The starting design is a 73-residue minibinder that rests two helices against a lipid/polyisoprenoid-binding YceI-like domain-containing protein from unclassified Acidobacteriota.

Target sequence: MIGAHWQLDAKGKLTVETATLTFKDSDGRPAVTVDFVARYATERPRNAPTVVDMIVTELSSKDDTPQMTMRVDGEPLPIIGRLRSRRSVVATMPFEDFVRLTNAERIVEQAFDTELEFGRGQMAMLRSTAAKWLGR

Starting binder: SKELVIKLIEIGIELLKEDDEDEEAVKKAIADSIEQVNPDYAEKAKEIFKKSKDKDEIIKKLRELIEEIKAAL

The predicted pose of the binder on its target:
Amino acid sequence: MIGAHWQLDAKGKLTVETATLTFKDSDGRPAVTVDFVARYATERPRNAPTVVDMIVTELSSKDDTPQMTMRVDGEPLPIIGRLRSRRSVVATMPFEDFVRLTNAERIVEQAFDTELEFGRGQMAMLRSTAAKWLGR
Amino acid sequence: SKELVIKLIEIGIELLKEDDEDEEAVKKAIADSIEQVNPDYAEKAKEIFKKSKDKDEIIKKLRELIEEIKAAL
């Protein structure tokens, strides 16, 4: 389920909080979340977002040194992850790169000490999110 | 690869231009990201951060590093 929440950031720019992709551990409990947050150039979001923040939160991670990489259909996506809090790392990408993710067949991400492969459900949610952002 | 390092430096420059980013945290993130690809270029970035007097000089020298890497392709 994709939820959208419009709010202004600290600089007065409009953001849209999006659905959280959840990755479970072997016990079936949420272990990692991946959030995508669109940022727009104007106060009225009639255009596509300009950038998208990808925020990875590892609920039980002890690693304070964020390392974030992503491969899209085998090719590295150039991103720079930076620590957002003790358990979360954020990377910002142009909206075009976010759309590339939604068109991918296979996404493998590493953050902290965890490898995430996006499954069919996560990919469906990404595509739905992109369609919503493009349709606005 | 060298192309990936170039793109990482370009992203790093844009992050350095953001007024709401912690400059020291961004510099560390840039160096750490490059190190996962090529430790020698990461060391060059760290030297730039250490020796430069301000953010404008850092950005200028990072652009020069991009051109150096392009020339080595």

All structures and binding effects here are computed, not measured.

The binder's first helix lays L4, K7, L8, I11 and L15 along target loop residues P76, P78 and I80 and strand residue R82. From its second helix, A29 meets target R82 and S33 meets target I80, while E21, in the connecting loop, forms a salt bridge with R82.

Mutations are always in the binder. Each trial builds on, and is compared with, the best design so far, called the reference.

## Trial 1: L8Q

Q: Binder L8 lies against target P78. Suppose L8Q is introduced: what happens to predicted binding?

A: It weakens sharply, and the mutation is dropped. No reliable bound arrangement emerges, perhaps because a polar amide poorly matches proline's nonpolar ring.

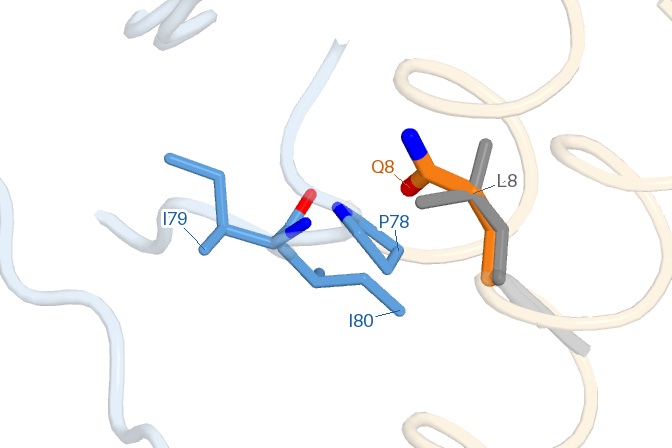
L8Q overlaid on the reference pose, with the old side chain gray, the new one orange and target P78, I79 and I80 blue. Dashes in these pictures mark polar contacts in a single prediction; the text follows the consensus of the predictions, so the two can differ.

## Trial 2: A29I

Q: Binder A29 touches target R82. A colleague wonders whether A29I binds more poorly or more strongly than the reference. What is your view?

A: It is predicted to bind far more poorly and is discarded. Its placement becomes uncertain, suggesting too little room for isoleucine.

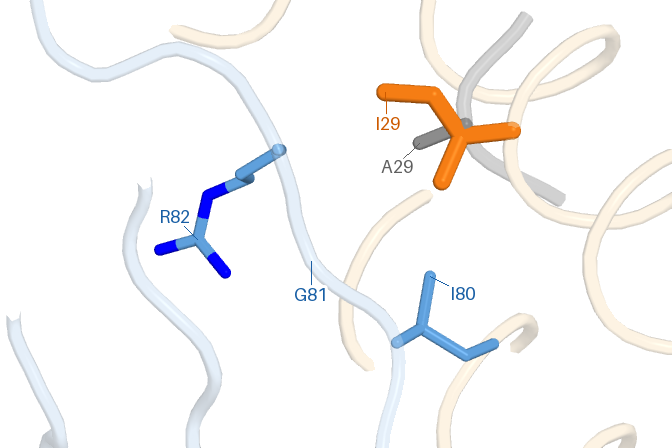
A29I beside target I80, G81 and R82.

## Trial 3: D20S

Q: Binder loop residue D20 grazes target K11. What happens to affinity with D20S?

A: Predicted affinity holds about steady, so the reference stays. Serine has no lasting target contact, which suggests that the original one matters little.

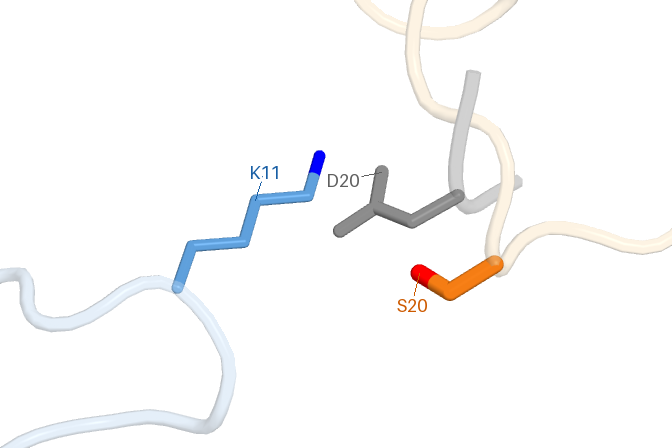
D20S with target K11.

## Trial 4: L4W

Q: Binder L4 rests on target P76 and P78. How does L4W change binding?

A: It erodes predicted binding and is not kept. The binder no longer settles convincingly, possibly because the large indole fits the two prolines less well than leucine.

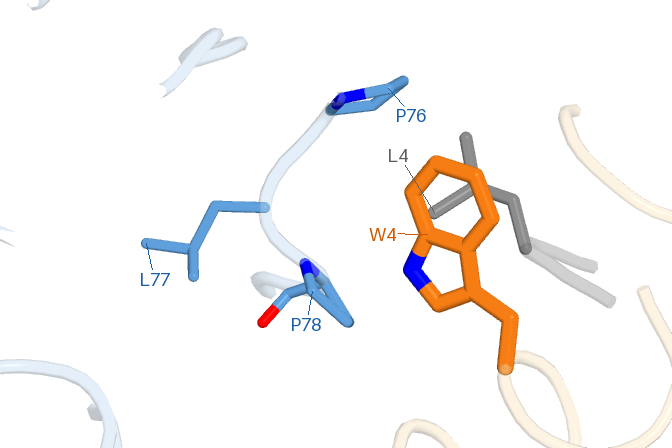
L4W beside target P76, L77 and P78.

## Trial 5: S33V

Q: Binder S33 sits against target I80. Does S33V give better affinity than the reference has?

A: No, predicted affinity is much poorer, so serine stays. There is no dependable complex to inspect, but branched valine may crowd this spot despite its hydrophobic neighbour.

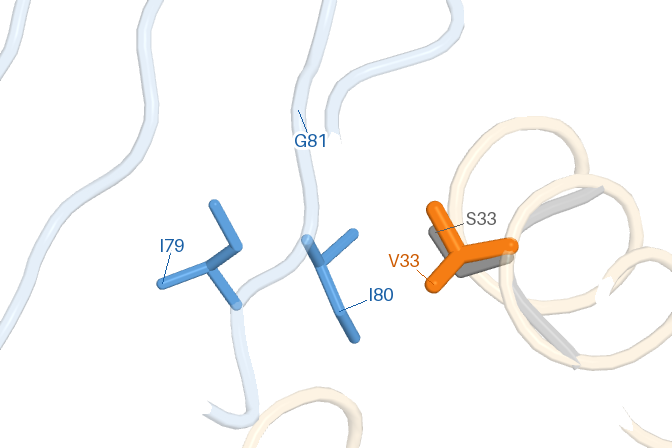
S33V overlaid on the reference pose, with target I79, I80 and G81.

## Trial 6: I11T/D19V

Q: Binder I11 contacts target P78 and I80, and binder loop residue D19 brushes target K11. Suppose I11T/D19V is introduced: what happens to binding?

A: Little change is predicted, and neither mutation is kept. T11 retains I80 and hydrogen-bonds to the P78 backbone, V19 has no stable partner on the target, and binder E21 loses its packing and salt bridge with target R82. Gains and losses may cancel, though the two mutations' effects cannot be separated.

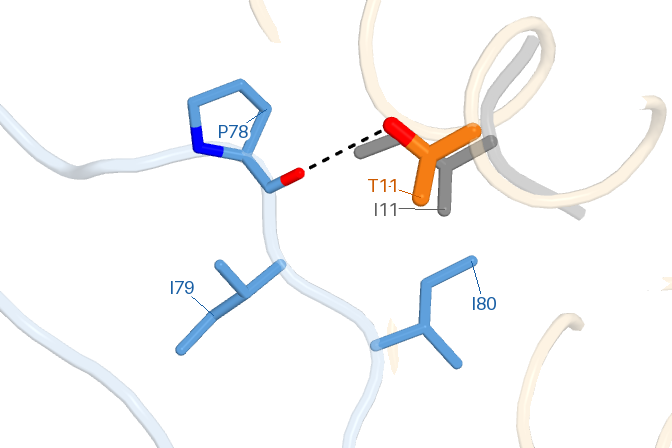
I11T beside target P78, I79 and I80.

## Trial 7: Q36D

Q: Binder Q36, in the second helix, just reaches target Q67. A colleague asks how Q36D compares with the reference. What would you say?

A: Predicted binding is far weaker, with no trustworthy pose, so glutamine stays. The faint original contact does not explain so large a loss.

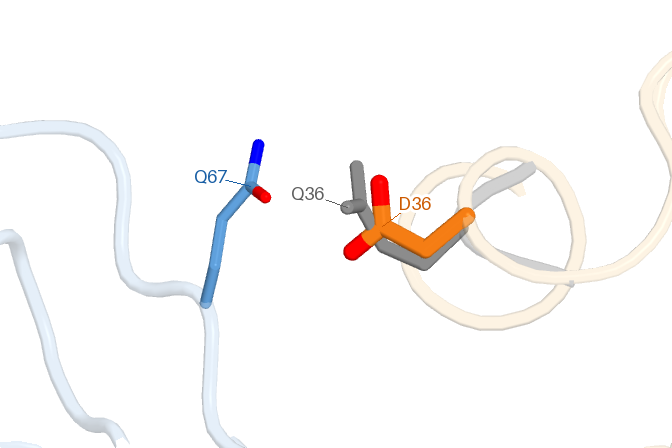
Q36D overlaid on the reference pose, with target Q67.

## Trial 8: L8W/D19Q

Q: Binder L8 leans on target P78, and binder D19 skims target K11. What happens to affinity with L8W/D19Q?

A: Predicted affinity falls steeply, and the pair is dropped. The binder cannot be placed reliably. Tryptophan's bulk is a plausible cause, but neither mutation is tested alone.

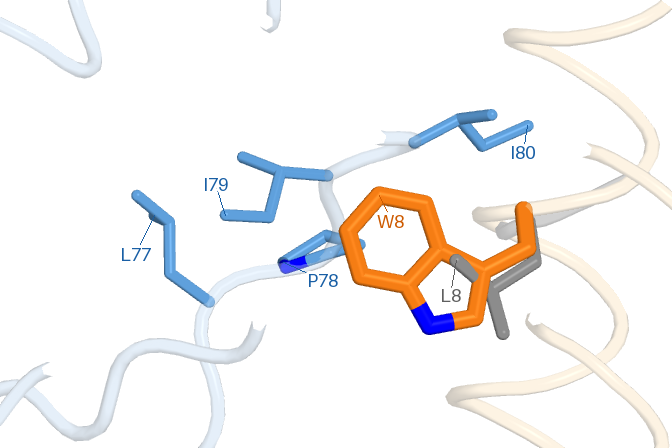
L8W overlaid on the reference pose, with target L77, P78, I79 and I80.

## Trial 9: D32V

Q: Binder D32, in the second helix, has no consistent target contact. Briefly, how does D32V change binding?

A: It boosts predicted binding, and this variant becomes the reference. Valine lightly touches target P66. A nonpolar group probably suits that loop proline better than a carboxylate, which prefers to stay in water.

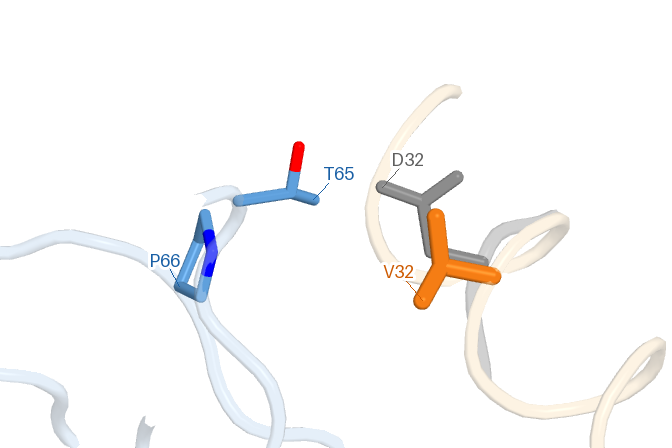
D32V beside target T65 and P66.

## Trial 10: I11V

Q: Binder I11 spans target P78 and I80. Does I11V give better affinity than the reference has?

A: No, predicted affinity is about equal, and the reference stands. Valine, one carbon smaller, keeps I80 but loses P78, suggesting that this position can spare the latter contact.

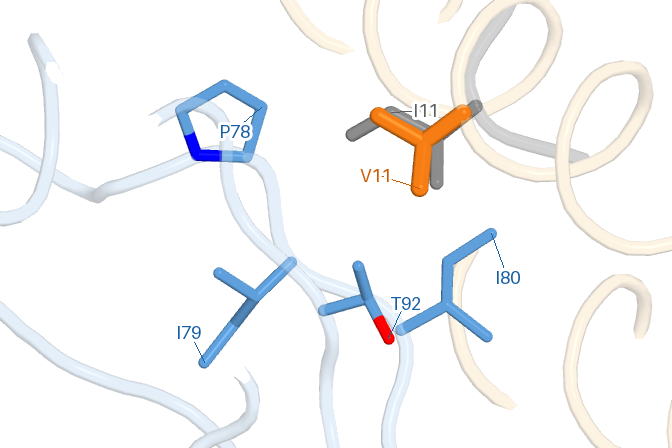
I11V with target P78, I79, I80 and T92.

## Trial 11: D20H/A29G

Q: Binder D20 now has no lasting target contact, while binder A29 lies against target R82. Suppose D20H/A29G is introduced: what happens to binding?

A: It is predicted to improve, and both mutations enter the reference. H20 makes no stable contact, and G29 grazes target I80 and G81. Losing a methyl group may let the helix sit closer, consistent with the A29I result, but neither mutation can be credited alone.

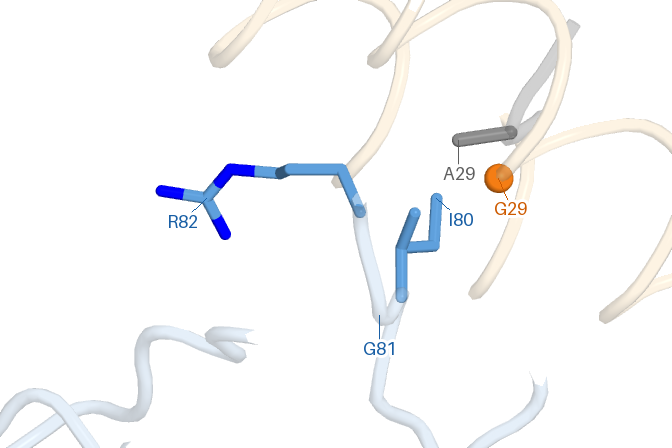
A29G beside target I80, G81 and R82.

## Trial 12: V32A

Q: Binder V32 now presses against target Q67. A colleague wonders whether V32A binds any differently from the reference. Does it?

A: Yes, it is predicted to bind more poorly, so valine stays. Alanine loses hold of the target, and target R82 loses its packing with binder L15 and its salt bridge with binder E21. Valine's reach may help steady the wider interface.

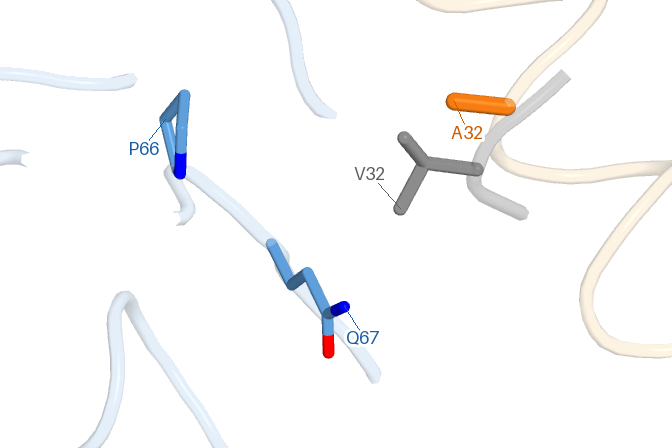
V32A with target P66 and Q67.

## Trial 13: L8S

Q: Binder L8 now contacts target P78 and I79. What happens to affinity with L8S?

A: Predicted affinity drops greatly, and leucine is retained. Serine only brushes target P78 and I80, and although binder V26 gains contact with target R82, that apparently cannot replace leucine's nonpolar surface.

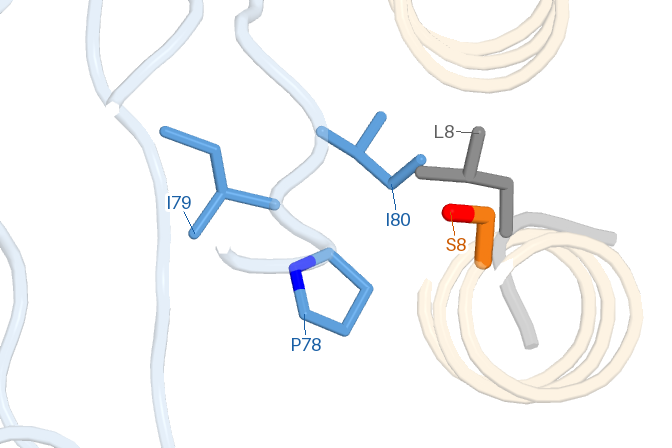
L8S beside target P78, I79 and I80.

## Trial 14: I11V

Q: Binder I11 still touches target P78 and I80. In short, how does I11V change binding with D20H/A29G present?

A: It strengthens predicted binding and joins the reference. V11 keeps only I80, and binder L8 now reaches I80 too. The same mutation is neutral in trial 10, so D20H/A29G may alter the fit enough for a smaller side chain to let L8 in.

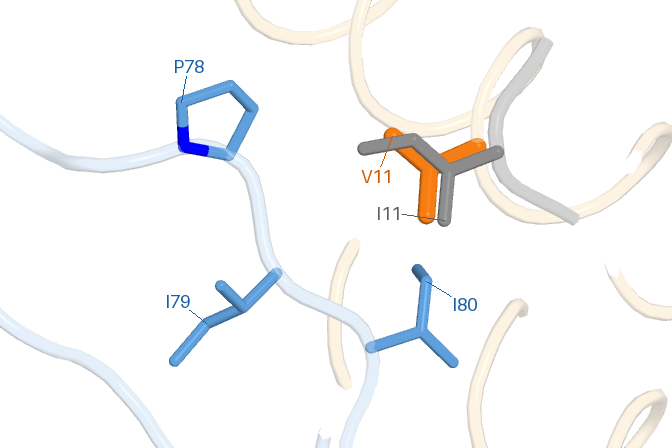
I11V beside target P78, I79 and I80.

## Trial 15: E35A

Q: Binder E35, in the second helix, makes no persistent target contact. Does E35A give better affinity than the reference has?

A: No, predicted affinity is comparable, and the reference is unchanged. Alanine does not engage the target either, so this position probably lies outside the interface.

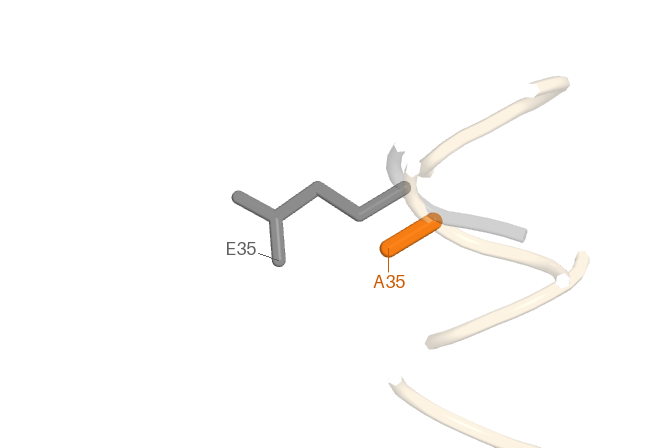
E35A, with no target residue near enough to draw.

## Trial 16: L8I

Q: Binder L8 nestles against target P78 and I80. Suppose L8I is introduced: what happens to binding?

A: It is predicted to weaken, so leucine stays. Isoleucine touches both residues, and binder S33 gains a hydrogen bond to the backbone of target I79, so the contacts do not explain the loss. Branching nearer the backbone may suit the helix or the fit less well.

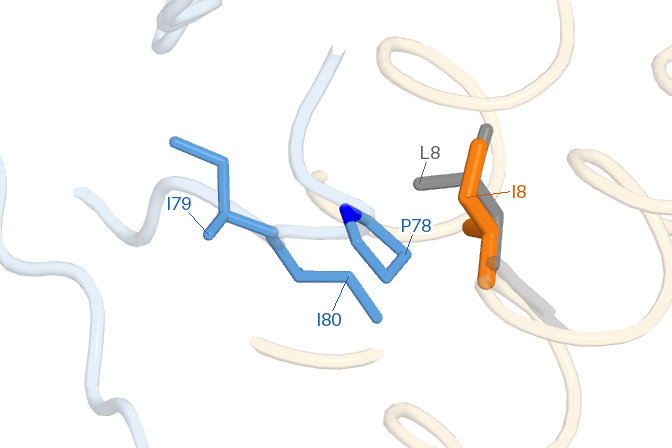
L8I beside target P78, I79 and I80.

## Trial 17: L8P

Q: With binder L8 still on target P78 and I80, a colleague asks how L8P compares with the reference. What do you expect?

A: Predicted binding is far poorer, and the mutation is dropped. No convincing complex forms. Proline lacks a backbone amide hydrogen and probably disrupts the first helix, besides removing leucine's packing.

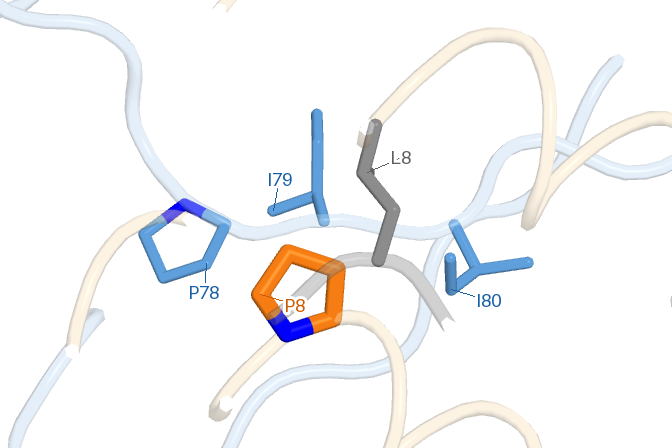
L8P with target P78, I79 and I80.

## Trial 18: K28E

Q: Binder K28, in the second helix, lies along target P66. What happens to affinity with K28E?

A: Predicted affinity stays roughly level, so lysine is kept. Glutamate also rests on P66, suggesting that the contact depends on the side chain's carbon stem more than its charge.

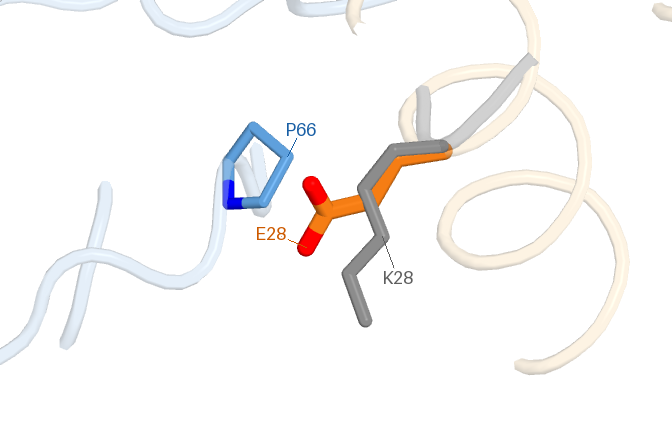
K28E beside target P66.

## The resulting design

The best design carries I11V/D20H/A29G/D32V. It is predicted to bind far better than the start, with a confidently modelled interface.

Final binder: SKELVIKLIEVGIELLKEDHEDEEAVKKGIAVSIEQVNPDYAEKAKEIFKKSKDKDEIIKKLRELIEEIKAAL

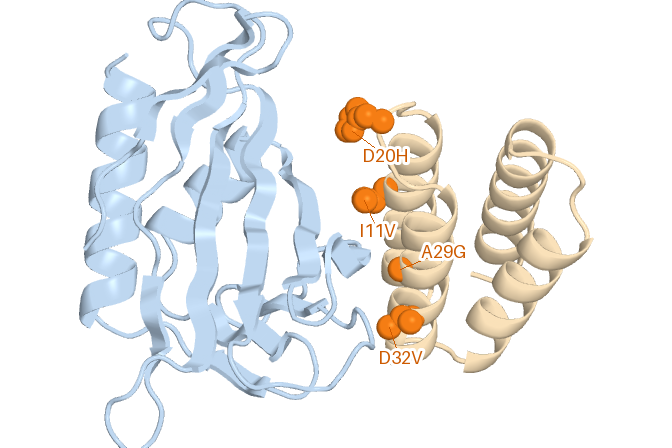
The whole final complex, with the target pale blue, the binder pale orange and the side chains that differ from the start as orange spheres.

## What this target wants

The predictions favor a largely nonpolar helix face over target P76, P78 and I80, supplied by binder L4, L8, V11 and L15, with K7 on P78 and the second helix's I30 on I80. Position 8 wants leucine, which outperforms even isoleucine. Position 11 favors valine, though only once D20H/A29G is present.

Target R82 is held by binder L15, V26 and the salt bridge from acidic E21. Against target T65, P66 and Q67, binder position 32 favors valine over aspartate or alanine, while position 28 meets P66 with either lysine or glutamate. Small residues suit binder positions 29 and 33: glycine, tested only alongside D20H, and serine.

The predictions argue against polar residues or proline at binder position 8, tryptophan at 4 and probably 8, branched side chains at 29 and 33, and aspartate at 36. Single changes at the edge of the interface or beyond it, such as D20S and E35A, make little predicted difference.